The target is a Microcin J25-processing protein McjB C-terminal domain-containing protein from Pseudomonas, or possibly one domain of it: MNRDELMNLFDPMQEAELECDGFSRVVASVLIEKGLKPTLMAGTLTIRDRSVQPHFWVTFDGWTIDYQVRRWLGNEPWIPHGVFHQSDTEAVYAGTEVAAYVIPTGIRTLMLMSTKDLISQSQG

The starting design is a 63-residue minibinder: MSEELQKAREKVLSLLEKIRNSKKSRKEKEKLVRELKRQLQRAVNKYPDPNFISEEAFKPIFQ

Here is the predicted structure of the unmutated complex.
Amino acid sequence: MNRDELMNLFDPMQEAELECDGFSRVVASVLIEKGLKPTLMAGTLTIRDRSVQPHFWVTFDGWTIDYQVRRWLGNEPWIPHGVFHQSDTEAVYAGTEVAAYVIPTGIRTLMLMSTKDLISQSQG
Amino acid sequence: MSEELQKAREKVLSLLEKIRNSKKSRKEKEKLVRELKRQLQRAVNKYPDPNFISEEAFKPIFQ
């Protein structure tokens, strides 16, 4: 998959309002279900004088997939977002691989539904 | 399914039932949804068992 295909797949997931660990686990699950081999990572993210720990992200085919950077580290132009090469950014990721698996569809559906949809869907 | 796994599943189902309650305000339901999301993410992190919450277990919830 190229960058545009990854972005098309994961950009809509921002509506789910997940934390970085839940978001990254769903990203990894989706890629594994497609027969691909992502790496789920946990550790520290540092950009300039700002850092966050614990932080979760996914790497796949040289891409870093991380939609949660700006939640923690700010919105300045040098803060990356979405799907990017780490080497094109000032981001320093340091961490270890965490086990990933396919999340059952029912759980994934609930995790990906927006608050609005969960309230409306539960009504019937 | 272990007793711990069953209790975690029951907590998720209980939150979904509370979100369905027509007597709760939208703000109360929004709070419950945030708790549901927290519990789902915690469950996935703690119980990396693909059978923890099967689709069949949740089908009655979405009818």
């Amino acid at each position: 998959m190229n960058r545009d295909e990854l972005m098309n797949l994961f950009d809509p997931m921002q509506e789910a309002e997940l934390e970085c660990d839940g978001f990254s686990r769903v990203v990894a699950s989706v890629l594994i279900e497609k027969g691909l081999k992502p790496t789920l990572m946990a550790g520290t993210l540092t950009i300039r004088d700002r850092s966050v720990q614990p932080h979760f992200w996914v790497t796949f085919d040289g891409w870093t997939i991380d939609y949660q950077v700006r939640r923690w580290l700010g919105n300045e132009p040098w803060i990356p977002h979405g799907v990017f090469h780490q080497s094109d950014t000032e981001a320093v990721y340091a961490g270890t691989e965490v086990a990933a698996y396919v999340i059952p569809t029912g759980i994934r559906t609930l995790m990906l539904m927006s608050t609005k949809d969960l309230i409306s869907q539960s009504q019937g | 399914m272990s007793e711990e796994l069953q209790k975690a599943r029951e907590k998720v189902l209980s939150l979904l039932e509370k979100i369905r309650n027509s007597k709760k305000s939208r703000k109360e339901k929004e709070k419950l949804v945030r708790e549901l999301k927290r519990q789902l993410q915690r469950a996935v992190n703690k119980y990396p068992d693909p059978n923890f919450i099967s689709e069949e277990a949740f089908k009655p919830i979405f009818q």

The site combines a hydrophobic surface, including target I103, I107, L110, M111 and L118, with a polar edge at target D21 and R25. The second of the binder's three helices spans both. All structures and binding outcomes here are computed, and none is measured.

## Round 1

Q: What do the binder swaps D49A and F62L do?

A: The pair is predicted to be advantageous and becomes the current lead. Position 49 makes no lasting contact either way, and L62 gives up the phenylalanine's contact with target L110. The binder shifts, bringing its L5 against target Y101 and I107. Neither swap can be credited alone.

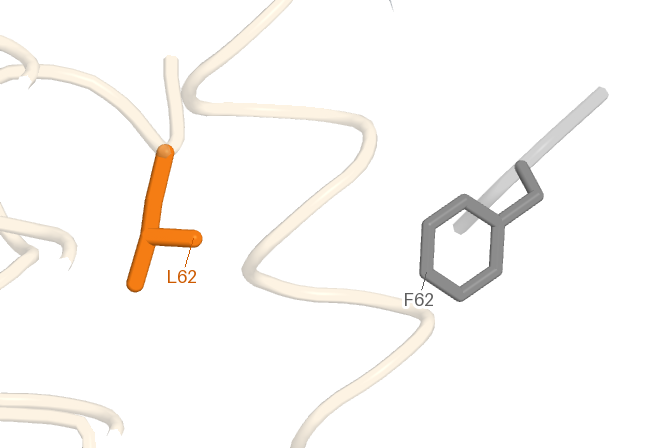
F62L, with the old binder overlaid on the new pose: old side chain gray, new orange, and no target residue (blue in other close-ups) near enough to draw. Throughout, dashed lines are the polar contacts of just the one model drawn; the text follows the consensus of the predictions, so the two can differ.

## Round 2

Q: How about N45A with Y47G?

A: These are predicted to be tolerated, with no real change, so the current lead stays. A45 trades hydrogen bonds to target D21 and R25 for simple contact with the latter. G47 replaces side-chain packing against target Y101 with a backbone hydrogen bond, which may compensate.

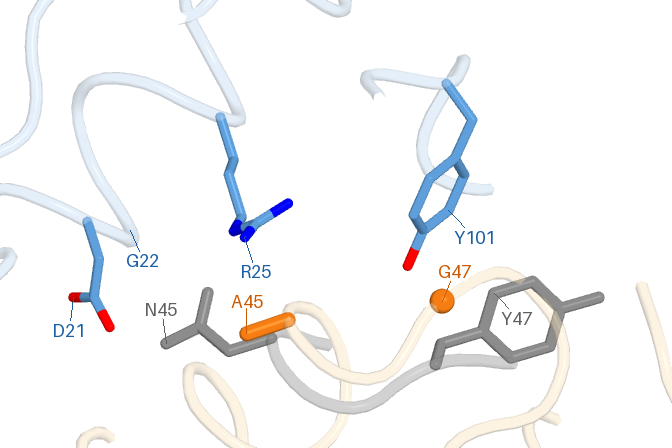
N45A and Y47G with target D21, G22, R25 and Y101.

## Round 3

Q: What follows from R20H and V44Q?

A: The prediction is severely damaging, and both are dropped. H20 loses arginine's hydrogen bond to the target L118 backbone. Q44 keeps target I103 but loses target Y101 and M111, and the binder moves. Shorter reach at 20 or added polarity at 44 could be responsible.

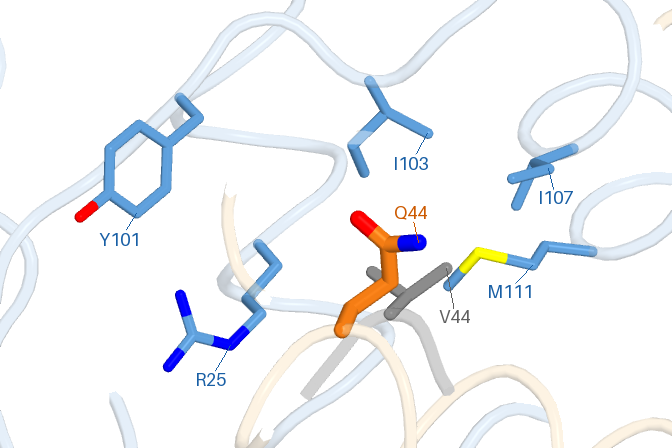
V44Q with target Y101, I103 and M111.

## Round 4

Q: And K29R with N45L?

A: This pair is predicted to be very damaging and is discarded. In the current lead, K29 meets target I119, and N45 hydrogen-bonds to target D21 and R25. The variant cannot be placed reliably, so a poor fit for leucine at that charged edge is only a guess.

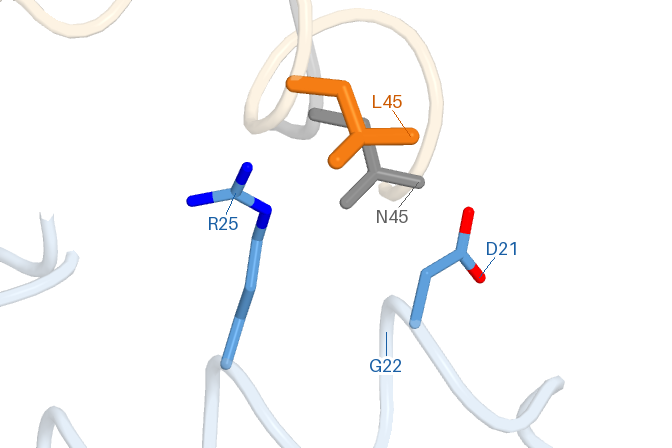
N45L with target D21, G22 and R25.

## Round 5

Q: What does N45S do alone?

A: Serine is predicted to be advantageous and joins the current lead. It keeps the hydrogen bond to target D21 and rests against target R25 without bonding, while binder Q41 regains target G22. A smaller side chain may let the helix settle better.

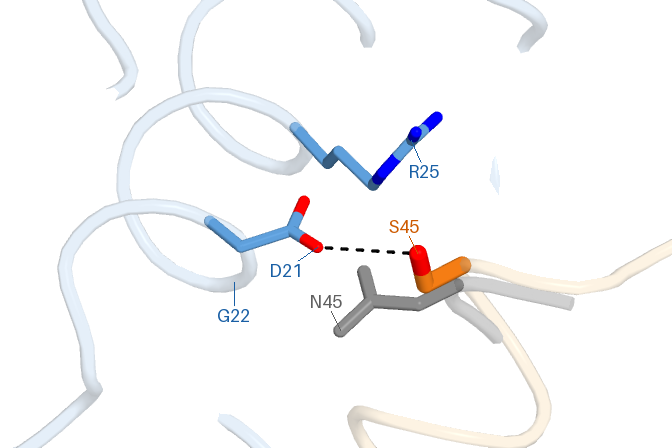
N45S with target D21, G22 and R25.

## Round 6

Q: How do R9K and R20V fare?

A: They are predicted to be tolerated, leaving the current lead as it is. K9 preserves contact with target G106 and I107. V20 loses the hydrogen bond to target L118 but still meets target I119, so that bond appears dispensable here.

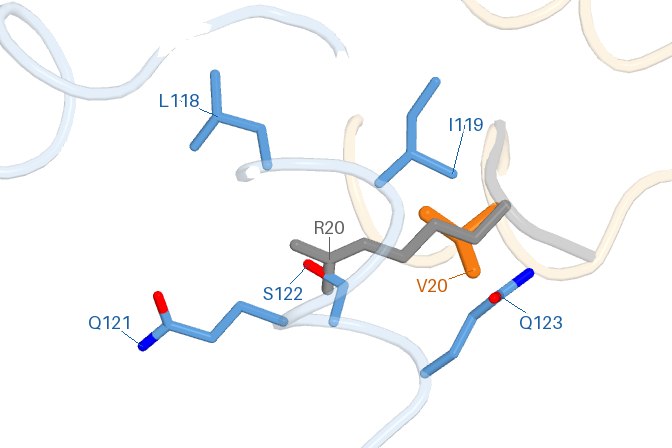
R20V with target L118, I119, Q121 and S122.

## Round 7

Q: What about L5F and R9G?

A: Strongly damaging, by prediction, and neither is kept. F5 holds target Y101 and I107 but loses target P104. G9 only grazes target I107, where arginine covered both it and target G106. Glycine may also loosen the first helix.

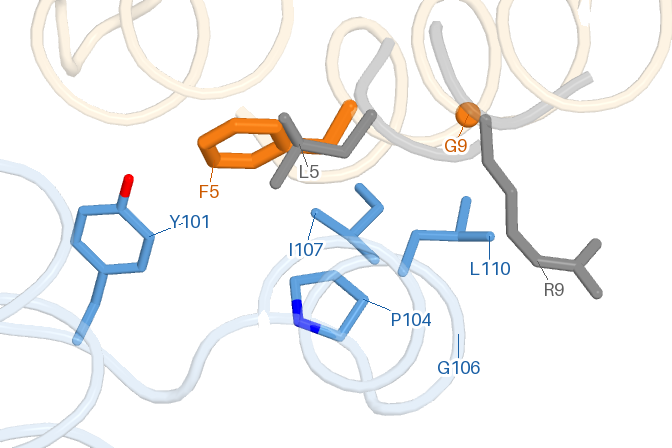
L5F and R9G with target Y101, P104, G106 and I107.

## Round 8

Q: What happens with K37D and V44L?

A: The combination is predicted to be severely damaging and is set aside. No dependable binding arrangement emerges. Beforehand, K37 hydrogen-bonds to the backbone of target A16, M111 and M113, and aspartate cannot donate such bonds. Leucine might also crowd valine's spot beside target I103.

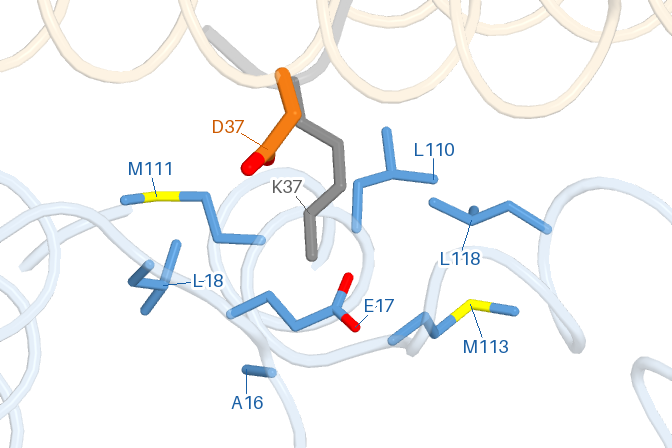
K37D, overlaid on the earlier pose, with target A16, M111, M113 and L118.

## Round 9

Q: Where do L40A and Y47E take the design?

A: They are predicted to be highly damaging, and the current lead stands. L40 nestles among target I107, L110 and M111, whereas alanine just brushes the first two. E47 loses tyrosine's contact with target Y101. Since glycine at 47 is tolerated in round 2, the missing leucine is the likelier cause.

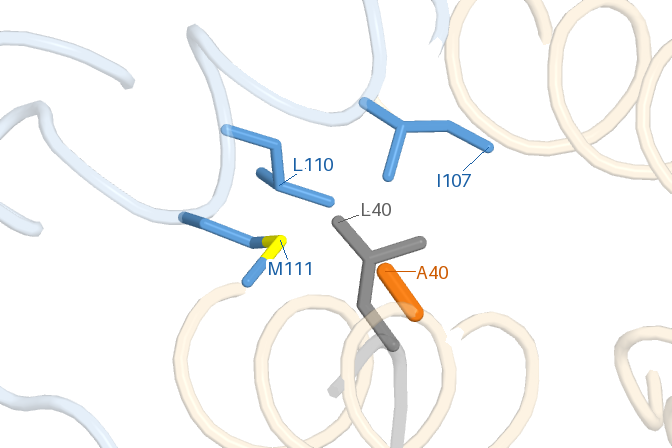
L40A with target I107, L110 and M111.

## Round 10

Q: What does the loop swap P50E bring?

A: It is predicted to be advantageous and is carried forward. Proline has no consistent contact, and glutamate only skims target P104 and I107, which explains little. The gain may come from repositioning: binder L16, I19 and L36 now meet target L110, I119 and L118 respectively, while binder L5 and R9 lose contacts.

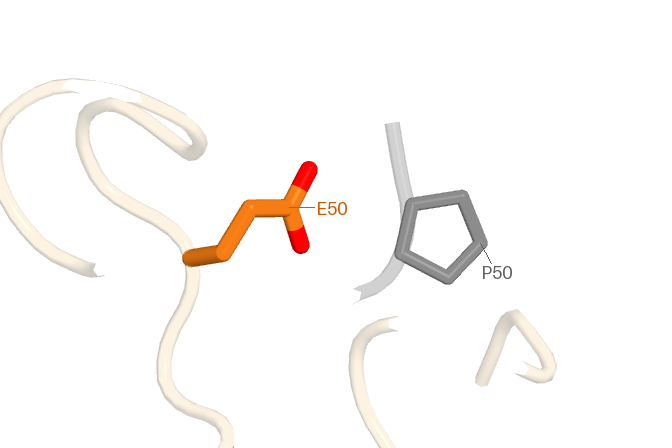
P50E, with the old binder overlaid on the new pose and no target residue near enough to draw.

## Round 11

Q: What about E50W at the same spot?

A: Tryptophan is predicted to be very damaging, so E50 stays. W50 finds no stable partner, the binder shifts again, and the contacts just gained by its L16, I19 and L36 disappear. This loop position seems to influence how the helices sit.

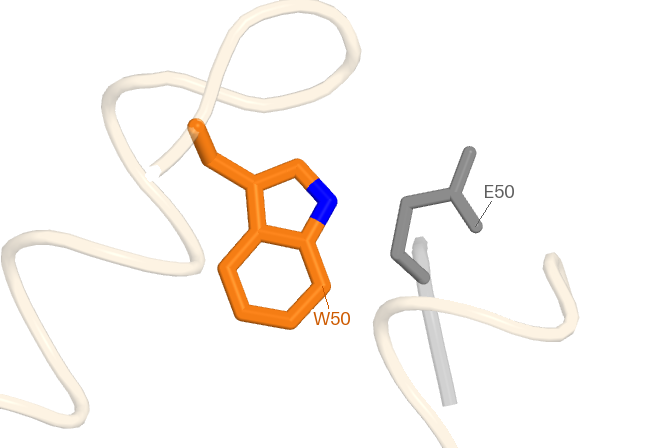
E50W, with the old binder overlaid on the new pose and no target residue in drawing range.

## Round 12

Q: How do V44A and F58V compare?

A: The pair is predicted to be damaging and is left behind. A44 retains target I103 and M111 but loses target R25. F58 spans target G106, T109 and L110, while valine reaches only the last. Less buried surface is a plausible cause.

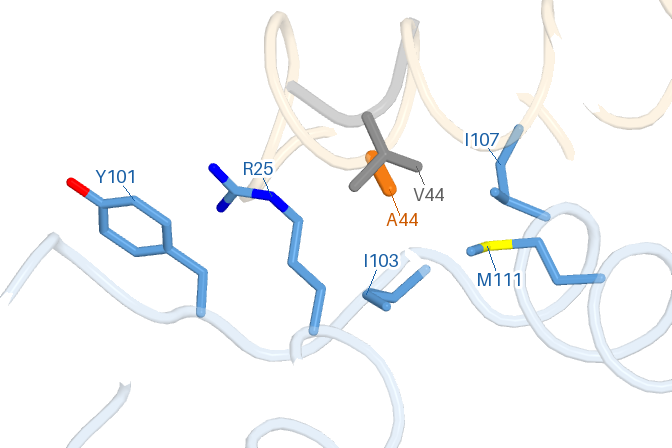
V44A with target R25, I103 and M111.

## Round 13

Q: What is the effect of I53E?

A: It is predicted to be severely damaging and is not adopted. Isoleucine lightly contacts target G106, I107 and L110. Glutamate meets target P104 and hydrogen-bonds to the backbone of target T105 and G106, but binder R20 loses its hold on target L118 and Q121. The new bonds may not repay placing a charge beside a hydrophobic surface.

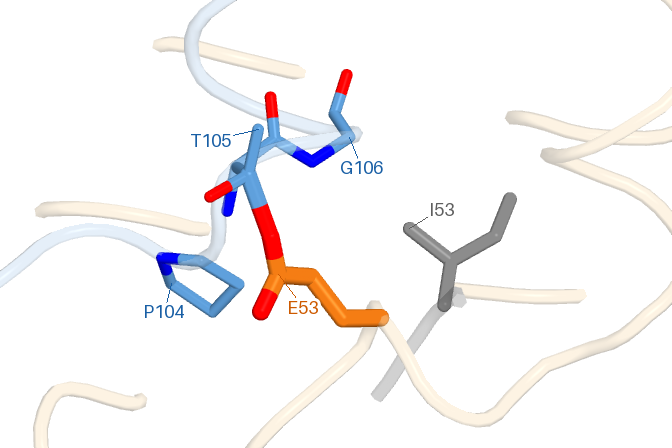
I53E, with the old binder overlaid on the new pose, beside target P104, T105 and G106.

## Round 14

Q: What comes of Q39F and S45N?

A: Predicted to be tolerated but no better, they leave the current lead unchanged. Neither residue at 39 engages the target consistently. N45 turns serine's now faint contact with target R25 into a hydrogen bond, without evident benefit.

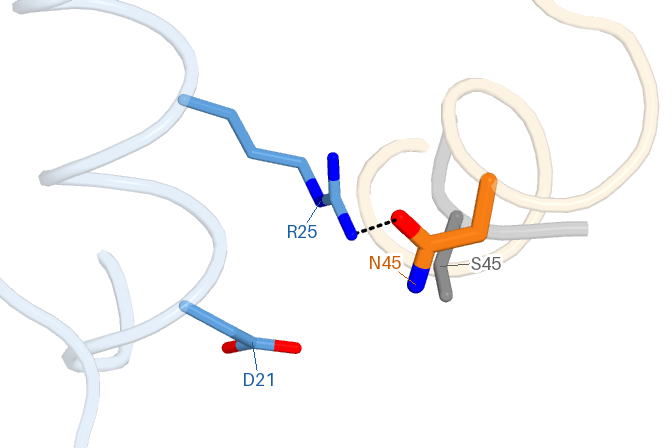
S45N with target D21 and R25.

## Round 15

Q: And Q39V with S45A?

A: Together they are predicted to be advantageous, and both enter the current lead. V39 still lacks a regular partner, A45 grazes target R25 as serine does, and binder V44 loses target R25 and M111. The contacts do not explain the gain. Alanine's preference for helices might contribute, but neither swap is isolated.

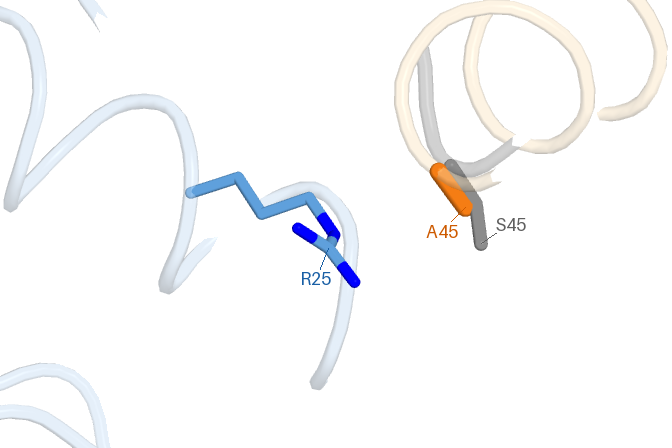
S45A with target R25.

## Round 16

Q: How does R20E turn out?

A: The charge reversal is predicted to be heavily damaging, and R20 is retained. Arginine now hydrogen-bonds to the backbone of target D117, L118 and Q121. Glutamate keeps no lasting contact, probably because it cannot donate to those carbonyls and is repelled by target D117.

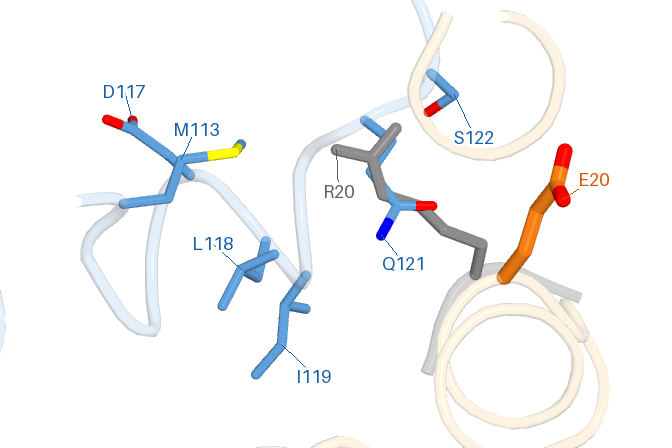
R20E with target D117, L118, Q121 and S122.

## What this target wants

The best design comes from round 15. It carries Q39V, N45A, D49A, P50E and F62L, and is predicted to be far better than the start, with a confidently modelled interface: MSEELQKAREKVLSLLEKIRNSKKSRKEKEKLVRELKRVLQRAVAKYPAENFISEEAFKPILQ

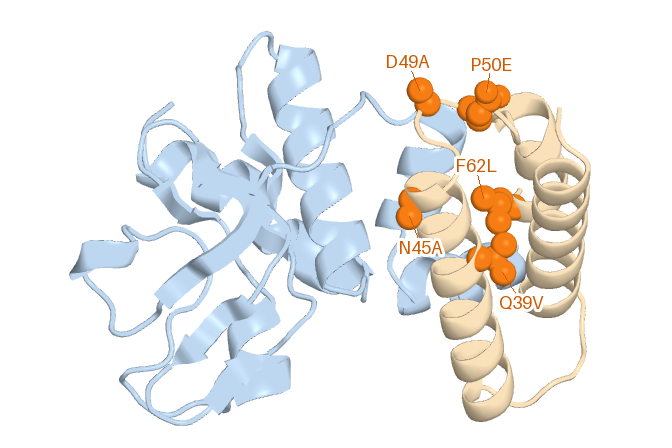
The final complex, with the target pale blue, the binder pale orange and side chains that differ from the start as orange spheres.

The predictions favor hydrophobic coverage: binder L40 against target L110 and M111, V44 against target I103, and F58 across target G106, T109 and L110, supported by binder L16, I19, L36 and I53. They also favor long, positive side chains that reach the target's backbone, namely K37 and R20, although valine at 20 is tolerated in an earlier pose. The evidence for 37, 40, 44 and 58 comes only from paired swaps.

At binder position 45, the predictions lean toward small serine or alanine, and at 50 they prefer glutamate to proline or tryptophan. They argue against acidic residues at 20 and 53, and probably at 37. Less certainly, they discourage leucine at 45, glycine at 9, replacing V44, and shrinking L40 or F58.